The target is ribosome-binding factor A from a Gammaproteobacteria bacterium.

Target sequence: MAREFHRSDRVGEELQRALSEIIRDKLDDPRFRLVTITEVKLTRDLSHARVFVSTLDDTDHKEVVDALGRATGFMRGELGRRLVIRAVPQLHFEYDETLEQGQRLRSLIDEAVADDRQRADDEAD

Starting nanobody, numbered sequentially along the chain: DVQLVESGGGLVQPGGSLRLSCAASESISRILYIAWYRQGPGEQRELVAVIYVSGSTDYADSVKGRFTISRDNAKNMVYLLMSNLRPEDTAVYYCNRQDGDPWGQGTQVTVSS

Computed backbone of the complex, before any changes:
């Protein structure tokens, strides 16, 4: 792609920082204590933001995403107080499956290696 | 509303330098981004450089390494330092903060021997 740079990508980075601060500083919900925003993807017109999150614990990620979804109005208000922006985007929270999927693939590889070692040991007898 | 007024343009020889100024009517410290654009004769306006609220910057490939955008929040100023100027840099330069904001008068930069 021959684009020189993408403002929506950089604005996403700025929003990621601001939203992370809002979640940490303004949301008093124990489900959010280990929540990390991994990426914010904006539409070109900056009207909608897909906010990808992960958690470092076993908290039900659907429950986390649903709870964040119920707080979008509050978080949009906080964004408007922190940044001068033409229109605060609508926030759509999604769980970031890439980290979990990478760990799952690694676990499957580890099981396959263990199975191969078991077969090799049995054959040596 | 934040008003932005461009200044600092002029006539300069190739290889020369100019610093453009963008004076804001209000605080710029929370403005998500401010950008410099330019429009040459018969051309579409193009994005040149951007400075974000965090201080991060982006540049068009045609000016990278030659132009530097900066901001002074205390003075409500954004600057574009242009070095090693070329005839193709000749344009009216504008600063603006967001899509849909009205354009100012701009400041003319002419690079000619």

The structures and binding effects described here, however plausible, are computed rather than measured.

## Mutant 1

Bottom line on V50I with G100Y: improved predicted binding. In CDR2, I50 rests against target F5 as the valine did, and binder A60 now joins it. In CDR3, glycine hardly reached target R86, whereas Y100 lies against it and hydrogen-bonds to its backbone. Either larger side chain could account for the gain, and both are carried forward.

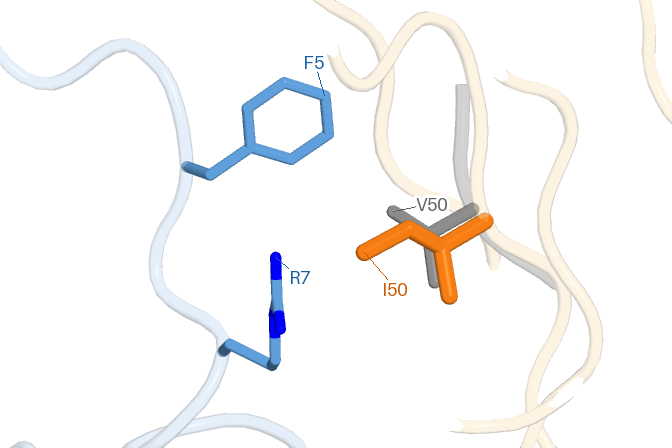
V50I beside target F5 and R7, with the old side chain gray, the new one orange and target residues blue. Throughout, dashed lines are the polar contacts of just the one model drawn; only those that persist from model to model count as bonds in the text.

## Mutant 2

Carrying I50V and Q98V, the modelled complex appears far less stable than with the best design so far. No reliable binding mode emerges. Binder Q98 touched target I85 and R86 and hydrogen-bonded to the R86 backbone, a bond that valine's side chain cannot make. That loss may matter, as may the smaller residue beside target F5. Mutant 1 stays.

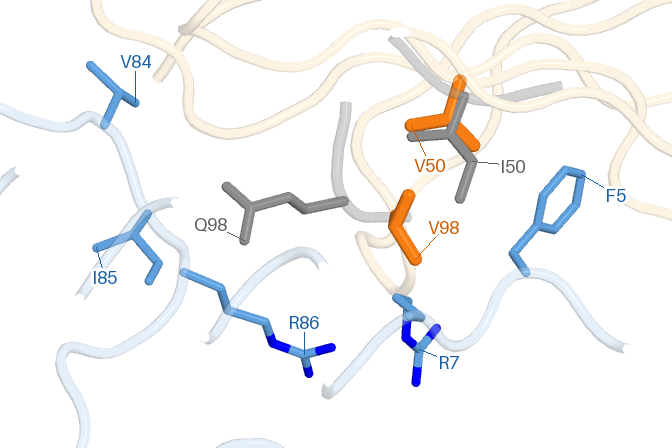
Q98V and I50V with target F5, R7 and V84 to R86.

## Mutant 3

With Y33P and V53I, the binder is predicted to bind far less tightly, and both are dropped. Its placement is uncertain. Binder Y33 hydrogen-bonded to target R7 and touched V11, while binder V53 sat against target E14 and L83. Proline removes that hydrogen bond and may distort CDR1; isoleucine's share is unknown.

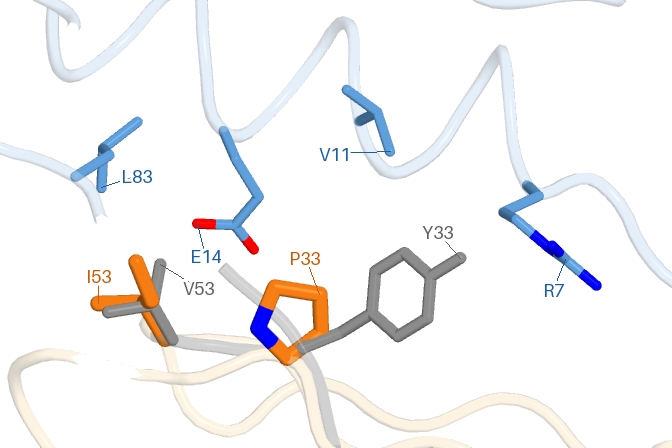
V53I and Y33P overlaid on the earlier pose, near target R7, V11, E14 and L83.

## Mutant 4

Bottom line on R30Y with I50S: much poorer predicted binding. Y30 keeps the backbone pairing with target V84 but loses arginine's hydrogen bond to the target R81 backbone. S50 trades nonpolar contact with target F5 for a hydrogen bond to target R7, which loses its salt bridge to binder D99. The new bond apparently cannot repay these losses, and neither substitution is kept.

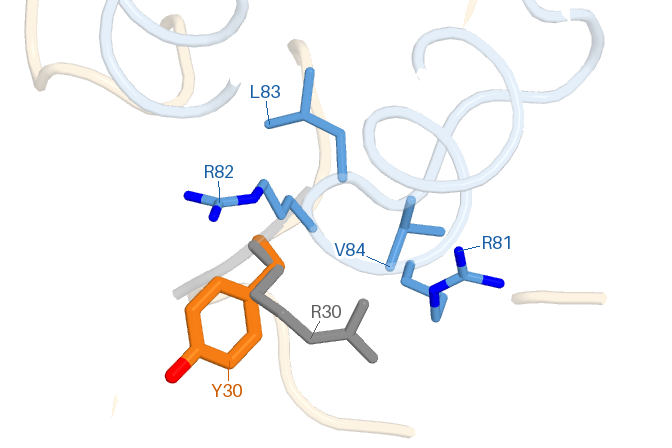
R30Y beside target R81 to V84.

## Mutant 5

Carrying S54R and S56K, the modelled complex appears more stable than with the best design so far. R54 replaces serine's hydrogen bond to target E14 with a salt bridge. K56 bridges to target E13, where serine only grazed the helix. The new charges lie near target R17 and R10, and binder Y52 and D58 lose some packing, but pairing with the glutamates seems to outweigh this. Both are carried forward.

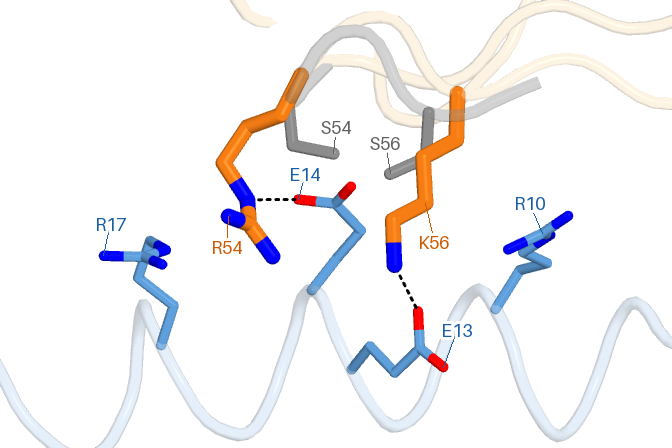
S54R and S56K with target R10, E13, E14 and R17.

## Mutant 6

With R54M and D101T, the binder is expected to bind far less tightly, and its position cannot be assigned reliably. Methionine is long but neutral, so it cannot keep the salt bridge to target E14. Binder D101 had no stable target contact, so any effect there is probably indirect. Mutant 5 stays.

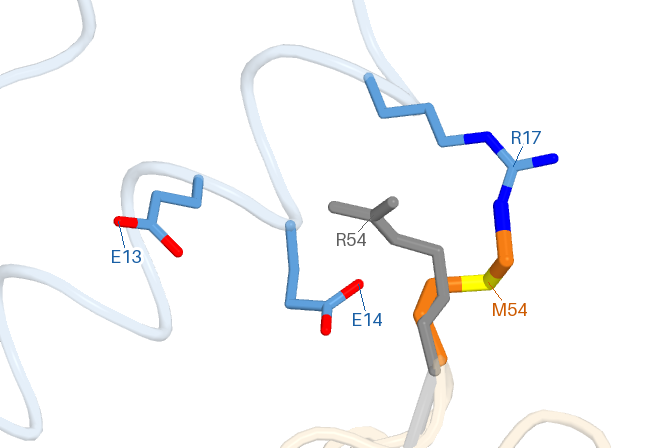
R54M near target E13, E14 and R17.

## Mutant 7

Bottom line on Y33S with Y52I: much poorer predicted binding, without a dependable structure. Two binder rings go at once, Y33 from target R7 and V11, and Y52 from target R10. Serine is probably too short to reach R7, and isoleucine lacks a flat face to lay against arginine. Both are discarded.

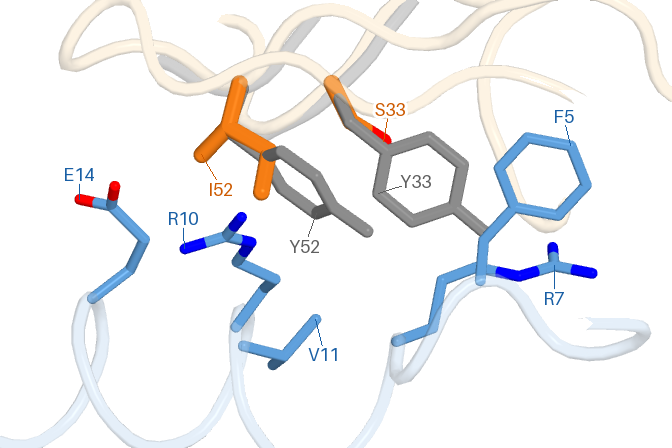
Y52I and Y33S overlaid on the earlier pose, near target R7, R10 and V11.

## Mutant 8

Carrying Y33F and D99Y, the complex is predicted to be far less stable, and its geometry is unresolved. Both substitutions affect partners of target R7: phenylalanine lacks the hydrogen-bonding hydroxyl, and tyrosine lacks the charge for aspartate's salt bridge. This suggests that R7 needs polar partners as well as packing. Neither is kept.

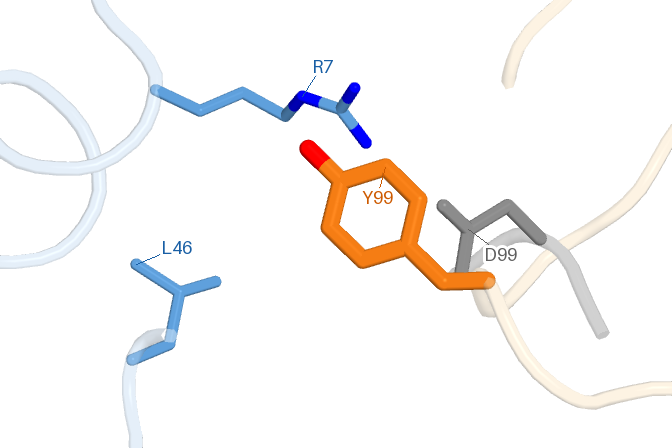
D99Y overlaid on the earlier pose, with target R7 and L46.

## Mutant 9

With R30Y and R54Q, the binder is predicted to hold the target far less tightly, and no trustworthy arrangement is found. Binder R30 hydrogen-bonded to the target R81 backbone and leaned on R82; tyrosine lost that bond in mutant 4. Neutral glutamine also forfeits the salt bridge to target E14. Both are dropped.

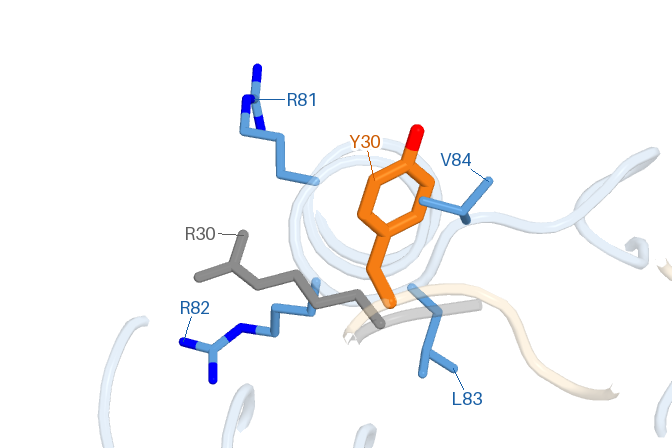
R30Y overlaid on the earlier pose, beside target R81 to V84.

## Mutant 10

Bottom line on L32T with I50V: much poorer computed binding, with no clear docking position. Binder L32 nestled among target V11, E14 and I85, and binder I50 touched target F5 and R7. Both replacements are smaller and threonine is more polar, so they probably cover these largely nonpolar surfaces less well. Neither is kept.

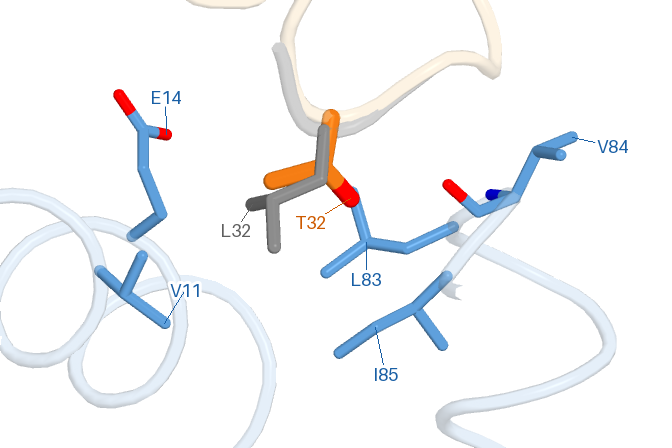
L32T overlaid on the earlier pose, among target V11, E14 and I85.

## Mutant 11

Carrying V53P and R54S, the modelled complex appears far less stable, and its contacts are too uncertain to read. Proline may bend CDR2 where valine met target E14 and L83, while serine gives up the salt bridge to E14. Mutant 5 remains the best design so far.

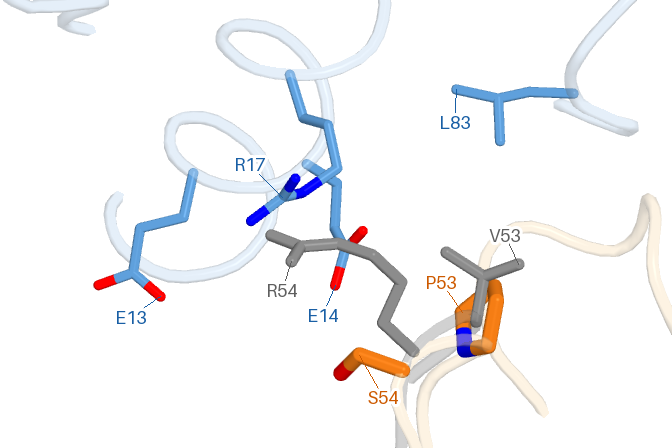
R54S and V53P overlaid on the earlier pose, near target E14, R17 and L83.

## Mutant 12

With Y33E and Q98V, the binder is predicted to bind more tightly. E33 exchanges tyrosine's hydrogen bond and packing for a salt bridge to target R7. V98 also settles against R7, abandoning glutamine's contacts with target V84 to R86. Binder T57 and D58 regain contacts with target R10.

Q98V was also in the unsuccessful mutant 2, so its value may depend on the accompanying substitution. Here, surrounding R7 with both charge and packing plausibly pays off. Both are carried forward.

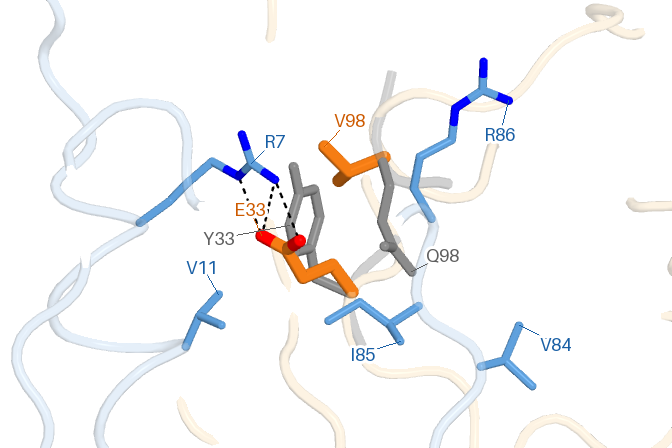
Q98V and Y33E with target R7, V11 and V84 to R86.

## Mutant 13

Bottom line on R30Y with Y100E: much poorer predicted binding. Y30 retains only the backbone pairing with target V84, losing R81 and R82. E100 might seem a natural partner for target R86, but it scarcely reaches the residue that tyrosine lay against. An opposite charge apparently helps little without the geometry to pair. Mutant 12 stays.

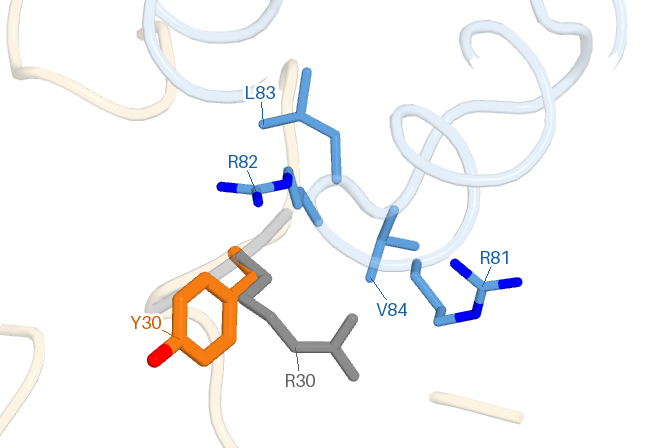
R30Y next to target R81 to V84.

## Mutant 14

Carrying Y52F and Y100G, the modelled complex appears far less stable than with the best design so far. F52 still touches target R10 and adds E14, but binder K56 loses its packing on R10 and binder T57 its hydrogen bond. Glycine gives up the contact with target R86. Either site could be responsible, and both substitutions are dropped.

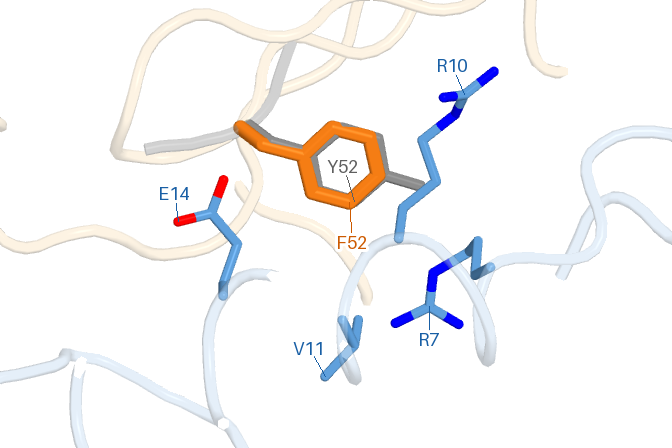
Y52F among target R7, R10, V11 and E14.

## Mutant 15

With E33L and Y52K, the binder is expected to bind far less tightly, and it finds no convincing position. Leucine cannot form the salt bridge to target R7. Lysine puts a positive charge where tyrosine rested on target R10, which probably causes repulsion. Neither is kept.

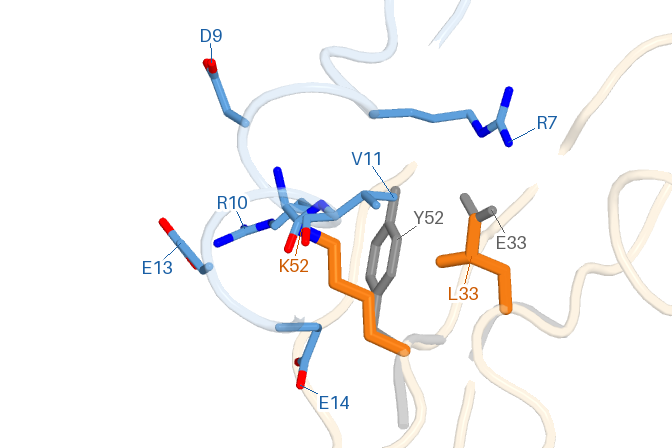
Y52K and E33L overlaid on the earlier pose, near target R7, R10 and E14.

## Mutant 16

Bottom line on K56S with V98D: much poorer predicted binding. S56 loses the salt bridge to target E13 and only skims the helix. D98 does not pair with target R7 and merely brushes R86. Although binder E33 gains packing on R7, binder I50 and D99 lose their contacts with it. A further acid beside D99 may unsettle CDR3. Both are discarded.

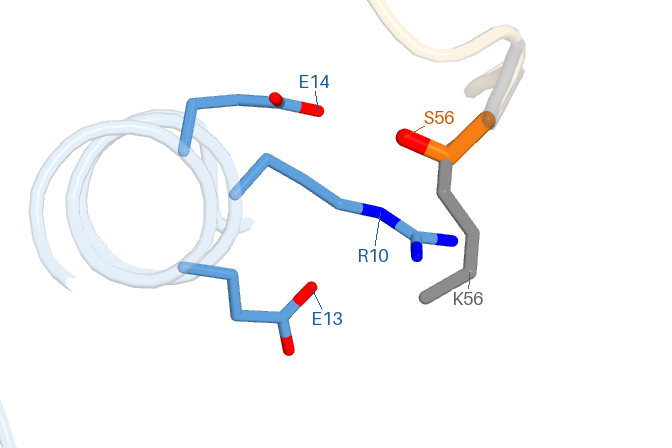
K56S near target R10, E13 and E14.

## Mutant 17

Carrying E33T and Y100S, the complex is computed to be far less stable, with no reliable structure. Threonine lacks the charge that paired with target R7, and serine lacks the ring that covered target R86. Short hydroxyl side chains seem poor substitutes, though their separate costs are unknown. Mutant 12 stays.

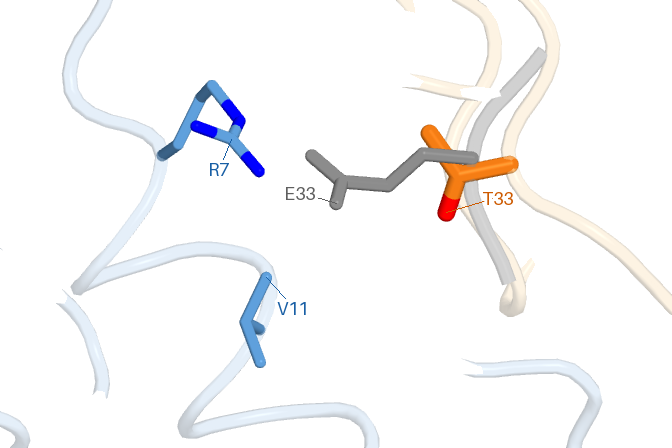
E33T overlaid on the earlier pose, beside target R7 and V11.

## Mutant 18

With L32W and D58E, the binder is predicted to bind far less tightly. W32 keeps leucine's contacts and adds target L15, L83 and V84. E58 keeps the salt bridge to target R10 and reaches H6, but no longer packs against R10. Binder K56 and T57 also lose contacts with R10. The extra bulk may shift CDR2, but the contacts do not clearly explain so large a drop. Neither is kept.

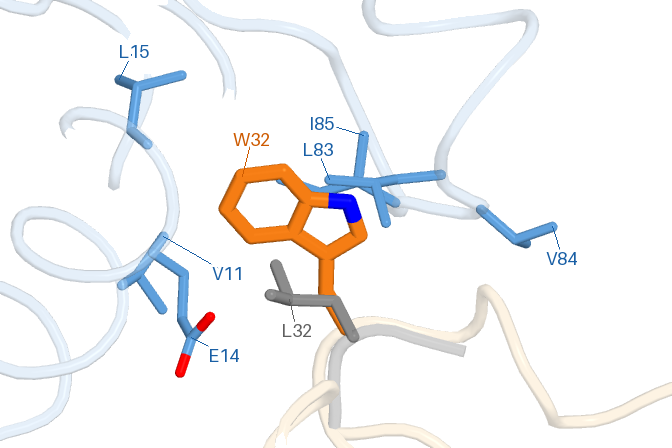
L32W among target V11, E14, L15 and L83 to I85.

## Mutant 19

Bottom line on R54S with K56S: much poorer predicted binding. Restoring both serines removes the salt bridges to target E14 and E13. S54 hydrogen-bonds to E14 and binder Y52 touches it again, apparently without compensating. This reversal of mutant 5 supports the value of the basic pair, which is retained.

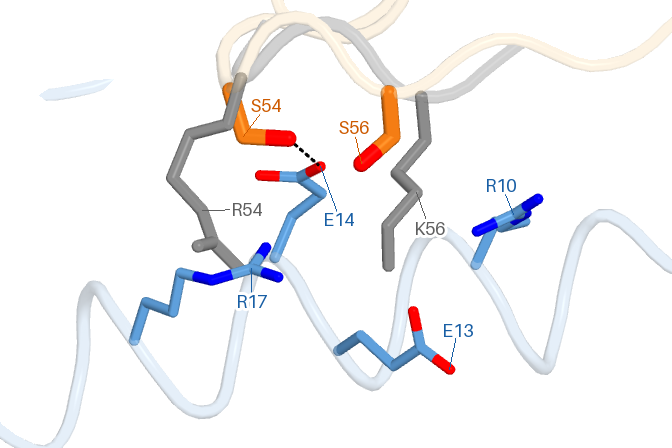
R54S and K56S with target R10, E13, E14 and R17.

## Final design

The overall best is mutant 12, which carries Y33E, V50I, S54R, S56K, Q98V and G100Y and is predicted to bind far better than the starting nanobody.

Final sequence: DVQLVESGGGLVQPGGSLRLSCAASESISRILEIAWYRQGPGEQRELVAIIYVRGKTDYADSVKGRFTISRDNAKNMVYLLMSNLRPEDTAVYYCNRVDYDPWGQGTQVTVSS

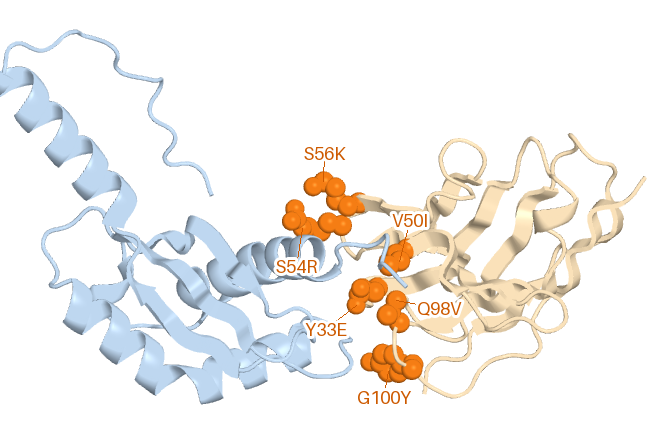
The final complex, with the target pale blue, the binder pale orange and side chains changed from the start as orange spheres.

## What this target wants

The predictions favor matching the charges along the target helix: acids at binder 33 and 99 for target R7, aspartate at 58 for target R10, and long basic residues at 54 and 56 for target E14 and E13.

Around these, they favor medium-sized nonpolar side chains on the binder: L32 against target V11 and I85, I50 against F5 and R7, V53 against L83 and, when E33 is present, V98 against R7. Binder tyrosines at 52 and 100 cover target R10 and R86. Binder R30 and L32 pair with the backbone of target V84, and the arginine also reaches target R81 and R82.

The predictions disfavor removing salt bridges, proline at binder 33 or 53, tyrosine at 30, lysine at 52, aspartate at 98 and loss of the ring at 100. Extra bulk, such as tryptophan at 32, can add contacts without improving predicted binding. Because every mutant changes two positions, each single-residue preference remains an inference.